Side-chain replacements in a minibinder against a jacalin-type lectin domain

Target, a jacalin-type lectin domain-containing protein from Rosoideae: MSLKDSGEKKPLKLGPFGSENAGESFDDGIHSTVRQLVISYDSSNVNFIQIEYEDNGSSFWSDKHGQRQDNNYIDTIKLDYPYEYLTSVHGKYIKFWRFPTYICSLTFRSNKKCYGPYGDEGGLGKYFSIQVPGNMIVGFHGRVSLFMNIRALGAYLKPLDPNRNEKYNPSKVLEVVPALRNRPEPLRPAGCPSQTNLRKKQDDDEDNKQLSCIIAGNQVRGNEGDRNGGFTVGNTYINTHYYYPEKFNKAM

Starting design, a 68-residue minibinder: SSSEEEIKIIVRNVRGFAADGDRKEAIDTLRDLIKSGIITESQYDILIDAFENKKAFDDEILKLLKSA

The two are predicted to dock like this:
Amino acid sequence: MSLKDSGEKKPLKLGPFGSENAGESFDDGIHSTVRQLVISYDSSNVNFIQIEYEDNGSSFWSDKHGQRQDNNYIDTIKLDYPYEYLTSVHGKYIKFWRFPTYICSLTFRSNKKCYGPYGDEGGLGKYFSIQVPGNMIVGFHGRVSLFMNIRALGAYLKPLDPNRNEKYNPSKVLEVVPALRNRPEPLRPAGCPSQTNLRKKQDDDEDNKQLSCIIAGNQVRGNEGDRNGGFTVGNTYINTHYYYPEKFNKAM
Amino acid sequence: SSSEEEIKIIVRNVRGFAADGDRKEAIDTLRDLIKSGIITESQYDILIDAFENKKAFDDEILKLLKSA
Repeated sequence: MSLKDSGEKKPLKLGPFGSENAGESFDDGIHSTVRQLVISYDSSNVNFIQIEYEDNGSSFWSDKHGQRQDNNYIDTIKLDYPYEYLTSVHGKYIKFWRFPTYICSLTFRSNKKCYGPYGDEGGLGKYFSIQVPGNMIVGFHGRVSLFMNIRALGAYLKPLDPNRNEKYNPSKVLEVVPALRNRPEPLRPAGCPSQTNLRKKQDDDEDNKQLSCIIAGNQVRGNEGDRNGGFTVGNTYINTHYYYPEKFNKAM
Repeated sequence: SSSEEEIKIIVRNVRGFAADGDRKEAIDTLRDLIKSGIITESQYDILIDAFENKKAFDDEILKLLKSA
């Protein structure tokens, strides 16, 4: 088996989303799949991510992308390999005044579950999503700095193997695995259905709870008007059937 | 006066200056924030005190900033 042979499409590189130039770039490359993610975060920010990749039966951990901060929460996402694979990443970055841009919120979605959100849940910031229907995430890249940690995030995606028997359905309502910070009691998140609680700040959290999994990342609007049935940024909308055009590949 | 969400962004960045120990840039930034109308004099005083005395940037500081 060789990559990029016989005219097959290369893995797609989307993003990074966030800062174009702050921090230093990182690139984990392309792998067979993601097995685990570790996310460090607080109420305002994502501090680091670290990914366990697998290549042909062997697994290894990436560098820690970002830095631990005091009083963090640290969550571990363990995907149920080989049945569960990562399909999209959704997030938010802050561009405010003269401060350097940083990733403040991330949500990870598999074919089975929606994990997060991790970090800031307020309304400020620009939303982005990294997804291609029929594809899976096989690597991350982006920018990090010593302070404000993650400056930009992108991903590599490859088509699902058509000989696998699973069908990816982006419209499926997925079980939500809330961040440890958002749990009402100190419970382990062992498949806890709908313990995604009320957050005090918005009475619309129940809508966001289900819709954020379905639409998994409000589209990030550029000047190109890449609307696709939804017209609002910063509001949750329900339409995740669209395919992100190859214009995302050019954003690189 | 900035909104609660904007105040959180400001606090996050001031924490970064404190972690760097970059006193001059922290003070210059806080002065630019007040000159730009993004923070008030009361908010400036609270942030400068927290920075210089290495106070934790916790919910108590956020409460003070919201009321100032």

The site on the target consisted mainly of loops rich in aromatic residues, including Phe96, Trp97, Phe99 and Phe147, with Asn45, Ile94 and Tyr102 contributed by strands. In the starting design, the binder's first helix placed Glu5 against target Leu124, Glu6, Ile9 and Ile10 against Phe96, Arg12 against Asn45 and Tyr102, Asn13 against Phe99, and Ala19 and Asp20 against Phe147. Binder Thr29, Asp32 and Leu33 in the second helix, and Ile38 in the following loop, surrounded target Trp97, with Asp32 also forming a salt bridge to Arg98.

All structures and effects on binding described here were computed, not measured. Each mutant was made from the current lead, initially the starting design, and compared with it.

(1) For the Lys8Gln/Ile38Phe mutant, binding was predicted to be weaker. Binder Lys8 had only grazed target Ser44, while Ile38 had rested against Trp97. The mutant could not be placed reliably on the target, so its new contacts were unknown. A phenyl ring may have been too bulky beside Trp97, but its effect could not be separated from the loss of the lysine charge. Neither replacement was kept.

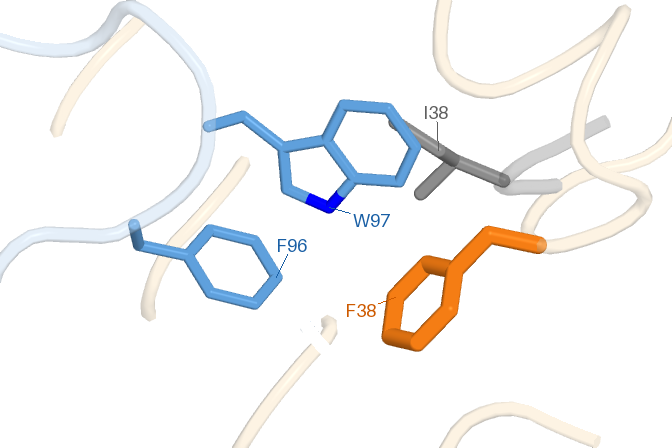
Binder Ile38Phe beside target Phe96 and Trp97, with the old side chain in gray, the new one in orange and target residues in blue. The close-ups each come from a single predicted structure, whose polar contacts are dashed; the discussion ignores those that don't recur across predictions.

(2) Against the current lead, Leu33Thr was expected to lose on binding. Binder Leu33 had lain against both Trp97 and Phe99 of the target, and with threonine no dependable bound arrangement emerged. A shorter, partly polar side chain probably covered these rings less well, and leucine was retained.

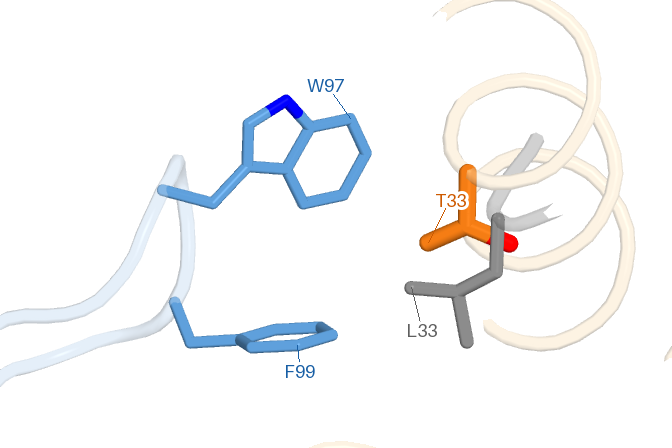
Binder Leu33Thr with target Trp97 and Phe99.

(3) The Thr29Leu replacement was predicted to leave affinity about the same. Like threonine, leucine touched target Trp97 and Phe99. Elsewhere, binder Arg12 gained a hydrogen bond to target Asn47, Ser36 settled against Trp97 and Ile38 reached Phe96. These additions brought no evident benefit, and the lead was unchanged.

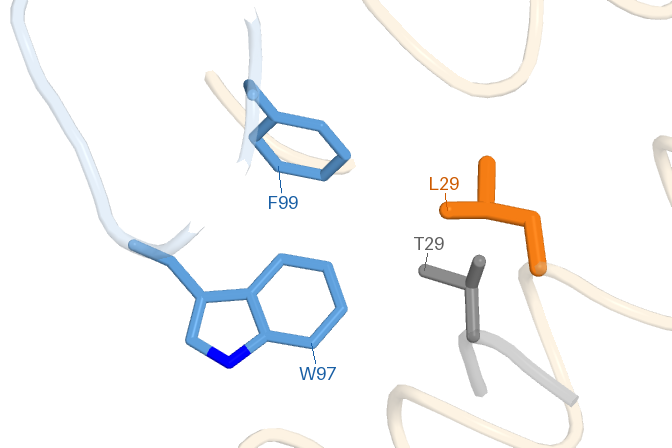
Binder Thr29Leu with target Trp97 and Phe99.

(4) For the Ser36Asp mutant, the modelled interface bound more tightly. Binder Ser36, in the second helix, had made only glancing contact with target Trp97. Aspartate lay against that residue, hydrogen-bonded to it and formed a salt bridge with Arg98, while binder Ile38 gained contact with target Phe96. A carboxylate appeared well suited to a spot offering both a hydrogen-bond donor and a positive charge. This mutant became the current lead.

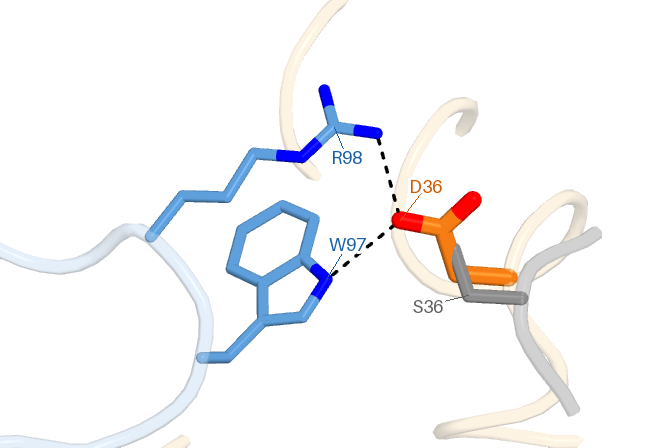
Binder Ser36Asp with target Trp97 and Arg98.

(5) Compared with the current lead, Leu33His was predicted to lose heavily on binding. Where binder Leu33 had bridged target Trp97 and Phe99, histidine left the binding mode unresolved. Its rigid, polar ring was presumably a poor substitute for a nonpolar side chain fitted against the two aromatics. The mutant was discarded.

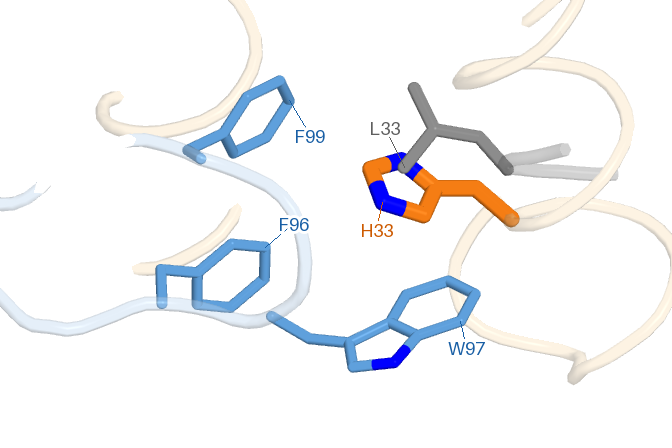
Binder Leu33His with target Phe96, Trp97 and Phe99.

(6) The paired Leu33Met and Asp36Leu replacements greatly reduced predicted affinity. Both original binder residues had touched target Trp97, with Leu33 also meeting Phe99 and Asp36 pairing with Arg98. No trustworthy complex was obtained. Leucine at position 36 could supply neither the hydrogen bond nor the salt bridge, and methionine changed the shape at position 33, so either could have been responsible. Neither was kept.

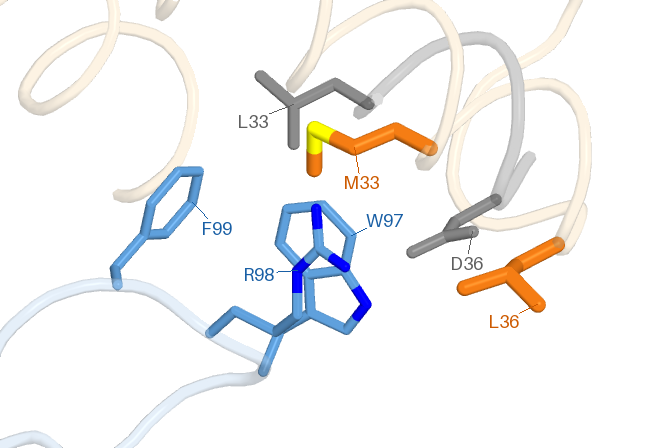
Binder Leu33Met and Asp36Leu with target Trp97, Arg98 and Phe99.

(7) For the Arg12His/Asn13His mutant, binding was computed to be stronger. In the current lead, binder Arg12 had formed a salt bridge with target Asp42 and touched Met148. His12 gave up the salt bridge but kept Met148, lay against Asn45 and Tyr102, and hydrogen-bonded to Asn149. His13 preserved the contact of Asn13 with target Phe99 and added Tyr102. Imidazole rings plausibly suited this mixed aromatic and polar surface, although the binder also shifted on the target and neither replacement was examined alone. Both were carried forward in the new lead.

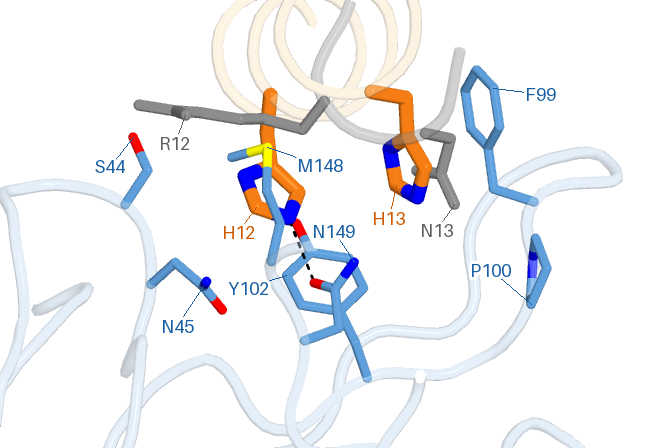
Binder Arg12His and Asn13His with target residues including Asn45, Phe99, Tyr102, Met148 and Asn149.

(8) Against the current lead, Arg15Pro/Leu33Met/Asp36Gln was expected to bind far less well. Binder Arg15 had formed a salt bridge with target Asp42, Leu33 had met Trp97 and Phe99, and Asp36 had hydrogen-bonded to Trp97. The mutant's position on the target was too uncertain to assign contacts. Proline removed a positive charge and may have distorted the first helix, while the other replacements altered the surface facing Trp97. The loss could not be assigned to any one of them, and all were dropped.

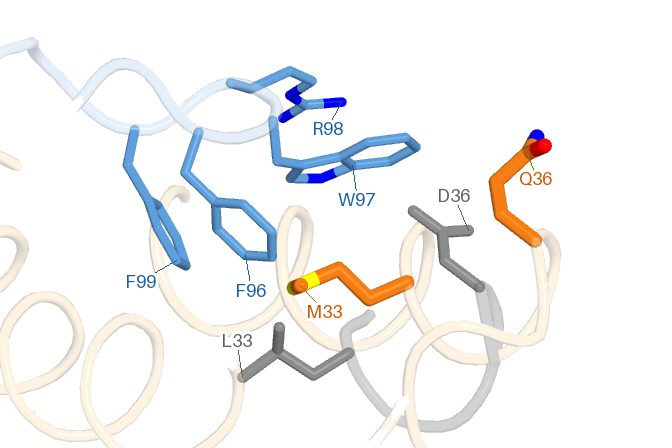
Binder Leu33Met and Asp36Gln with target Phe96, Trp97, Arg98 and Phe99.

(9) The Leu33Phe replacement sharply lowered predicted affinity. Phenylalanine still touched target Trp97 and Phe99, and binder Phe17 and Ala19 gained contacts with Phe99 and Phe147, respectively. Binder Asp36, however, no longer rested against Trp97. The larger ring may have disturbed the fit around the tryptophan, though the contacts did not fully explain so large a loss. Together with the threonine and histidine mutants, this suggested that shape mattered at position 33 as well as hydrophobicity. Leucine was retained.

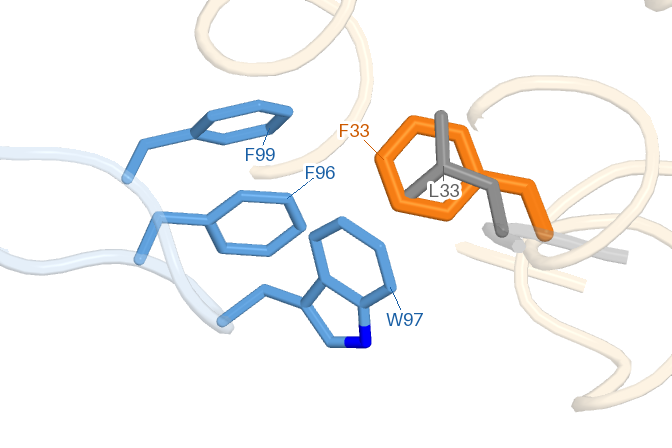
Binder Leu33Phe with target Phe96, Trp97 and Phe99.

(10) For the Glu6Gln/Leu33Ala mutant, the interface was modelled as binding more weakly. Binder Gln6 lay against target Phe96 as glutamate had, whereas Ala33 kept Trp97 but fell short of Phe99. Binder Ile9 and Ile10 gained contact with Phe99, and Ile10 also with Trp97, perhaps occupying some of the vacated space. Shortening residue 33 was a plausible cause, but the charge removed at position 6 could also have contributed. The lead was unchanged.

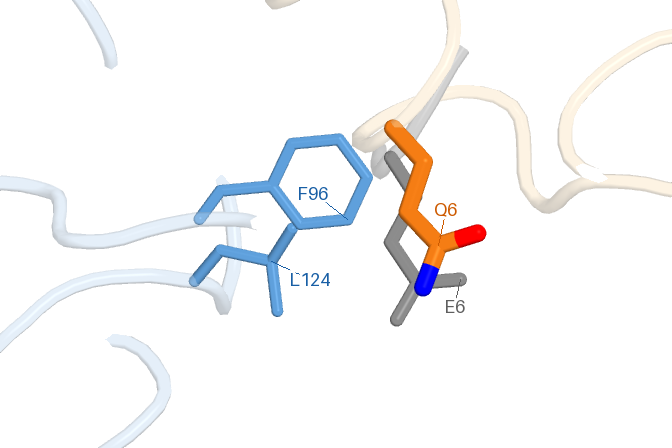
Binder Glu6Gln with target Phe96 and Leu124.

(11) Set against the current lead, Thr29Ile was predicted to lose on binding. Binder Thr29 had touched target Trp97 and Phe99, but isoleucine reached only Trp97. Since leucine had kept both contacts and been tolerated in an earlier lead, the difficulty probably lay in the shape of isoleucine more than in its size or lack of a hydroxyl. Threonine stayed.

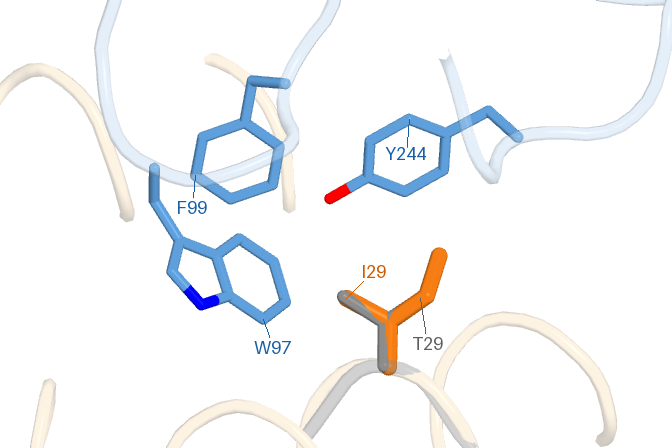
Binder Thr29Ile with target Trp97, Phe99 and Tyr244, with the old binder superimposed on the new pose.

(12) The combined Glu6Pro, Ile9Leu and Gly16Asp replacements were computed to reduce affinity greatly. Binder Pro6 lost the contact of glutamate with target Phe96, as did the unchanged Ile10, while Leu9 remained against Ile94 and Phe96. Asp16, replacing a glycine that had brushed target Met148, gained a hydrogen bond to Asn149 and a salt bridge with Arg151. These polar gains did not rescue the mutant, possibly because proline disturbed the helix facing Phe96. None of the replacements was kept.

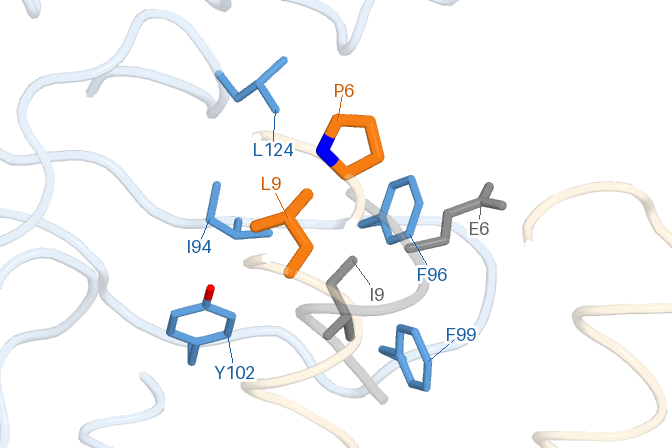
Binder Ile9Leu and Glu6Pro with target Ile94, Phe96, Phe99, Tyr102 and Leu124.

(13) For the Ile9Leu mutant, binding was predicted to be poorer. Leucine preserved the contacts of binder Ile9 with target Ile94 and Phe96 and added Phe99, so the contacts alone did not explain the decline. The site may have preferred a side chain that branches close to the backbone, as isoleucine does. The lead was unchanged.

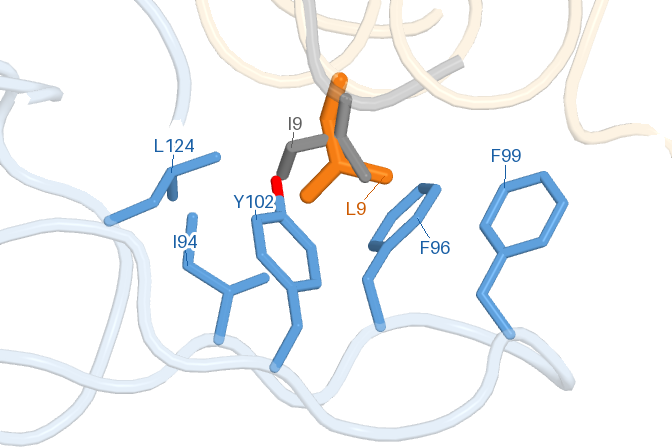
Binder Ile9Leu with target Ile94, Phe96, Phe99, Tyr102 and Leu124.

(14) Against the current lead, Ile9Val/Asp20Met/Asp22Asn was expected to win on binding. Binder Val9 kept target Ile94 and Phe96 and also met Tyr102, perhaps because its smaller size let the helix sit closer. Met20 extended the contact of aspartate with target Phe147 to include Met148, offering a flexible nonpolar chain to two nonpolar residues. Binder residue 22, in a loop, made no persistent target contact before or after. The individual contributions were not resolved, and all three replacements entered the new lead.

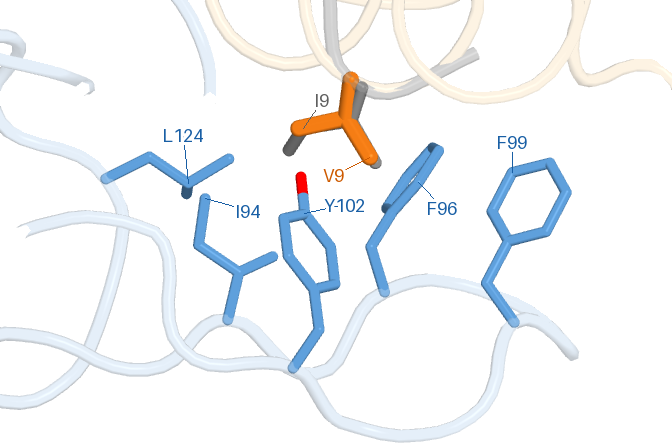
Binder Ile9Val with target Ile94, Phe96, Phe99, Tyr102 and Leu124.

(15) The Ile34Val replacement was roughly neutral with respect to predicted affinity. Although it adjoined binder Leu33 in the second helix, neither isoleucine nor valine at this position touched the target consistently, which probably explained why the loss of a methyl group mattered little. It was not adopted.

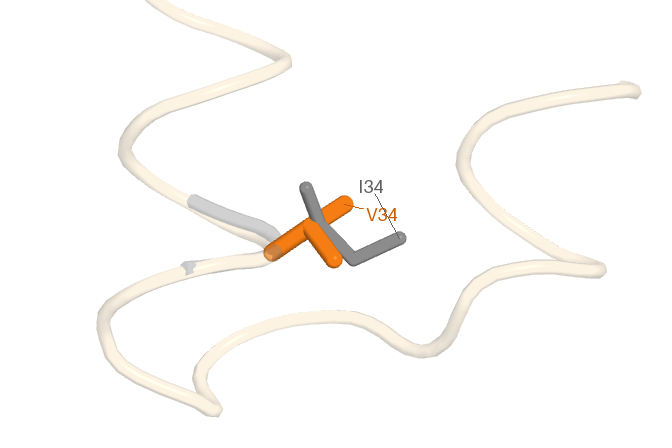
Binder Ile34Val, with the old binder superimposed on the new pose and no target residue near enough to be drawn.

(16) For the Val9Leu/Met20Ala mutant, computed binding was much weaker. Binder Leu9 kept target Ile94 and Phe96 but exchanged Tyr102 for Phe99, and Ala20 kept Phe147 but lost Met148. The salt bridge between binder Arg15 and target Asp42 also disappeared. Leucine had already been unfavorable by itself in mutant 13, and shortening Met20 may have loosened the other end of the helix. Both replacements were rejected.

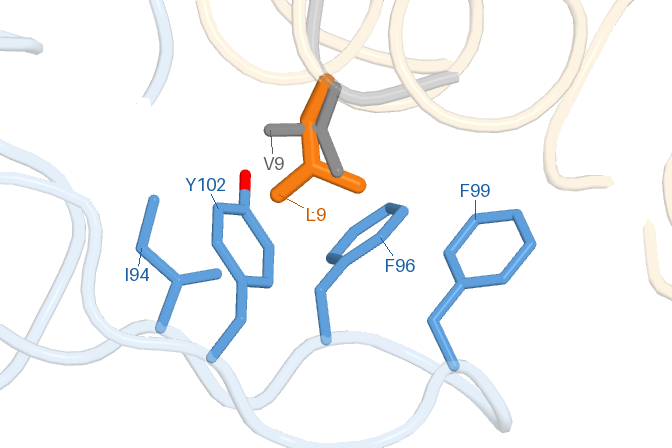
Binder Val9Leu with target Ile94, Phe96, Phe99 and Tyr102, with the old binder superimposed on the new pose.

(17) Relative to the current lead, Val9Ile/Thr29Ala/Tyr44Arg was predicted to lose on binding. Binder Ile9 kept target Ile94 and Phe96 but not Tyr102. Ala29 lost Phe99 and only skimmed Trp97, and binder Asp36 no longer lay against that tryptophan. Binder residue 44, in the third helix, had no lasting target contact in either form. Thinner coverage of the aromatic residues was a likely cause, though no single replacement could be blamed. The lead was unchanged.

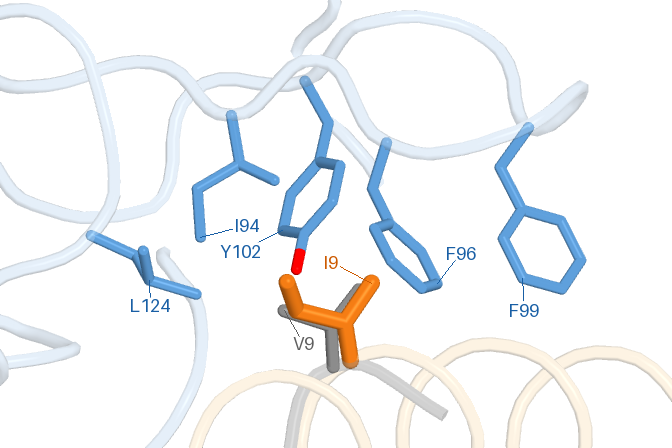
Binder Val9Ile with target Ile94, Phe96, Phe99, Tyr102 and Leu124.

The best design overall was mutant 14, which carried Ile9Val, Arg12His, Asn13His, Asp20Met, Asp22Asn and Ser36Asp. Its interface was modelled with confidence, and it was predicted to bind far better than the starting design.

Final design: SSSEEEIKVIVHHVRGFAAMGNRKEAIDTLRDLIKDGIITESQYDILIDAFENKKAFDDEILKLLKSA

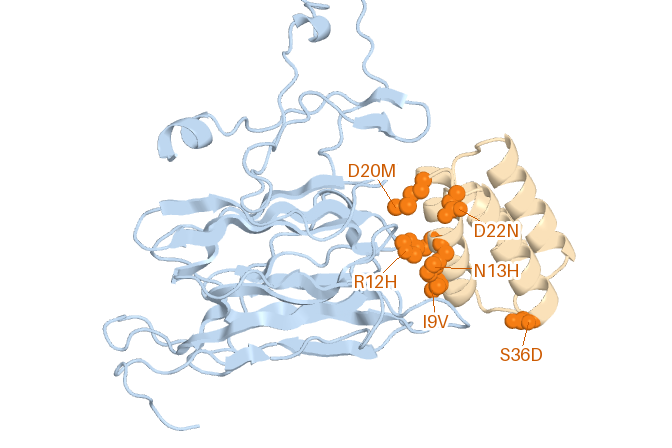
The final complex, with the target in pale blue, the binder in pale orange and side chains that differ from the starting design as orange spheres.

The predictions favored a binder that fitted closely around target Phe96, Trp97 and Phe99. In the second helix, this meant leucine at position 33, threonine or leucine at 29, and aspartate at 36 to hydrogen-bond to Trp97 and join Asp32 in pairing with Arg98. In the first helix, the favored combinations placed a compact valine at 9 against target Ile94, Phe96 and Tyr102, histidines at 12 and 13 around Tyr102, and methionine at 20 against Phe147 and Met148, although none of these was tested alone. Binder Glu6, Ile10 and Ile38 completed the cover of Phe96, while Lys8 and Arg15 formed salt bridges with target Asp120 and Asp42.

The predictions disfavored every alternative tried at position 33, whether alone or in combination, as well as leucine at 9 and isoleucine at 29. Mutants that put proline in the first helix or removed the carboxylate from Asp36 also fared poorly, though always alongside other changes. Added contacts or greater hydrophobicity did not by themselves ensure better predicted binding; side-chain shape at the aromatic loop appeared to matter more.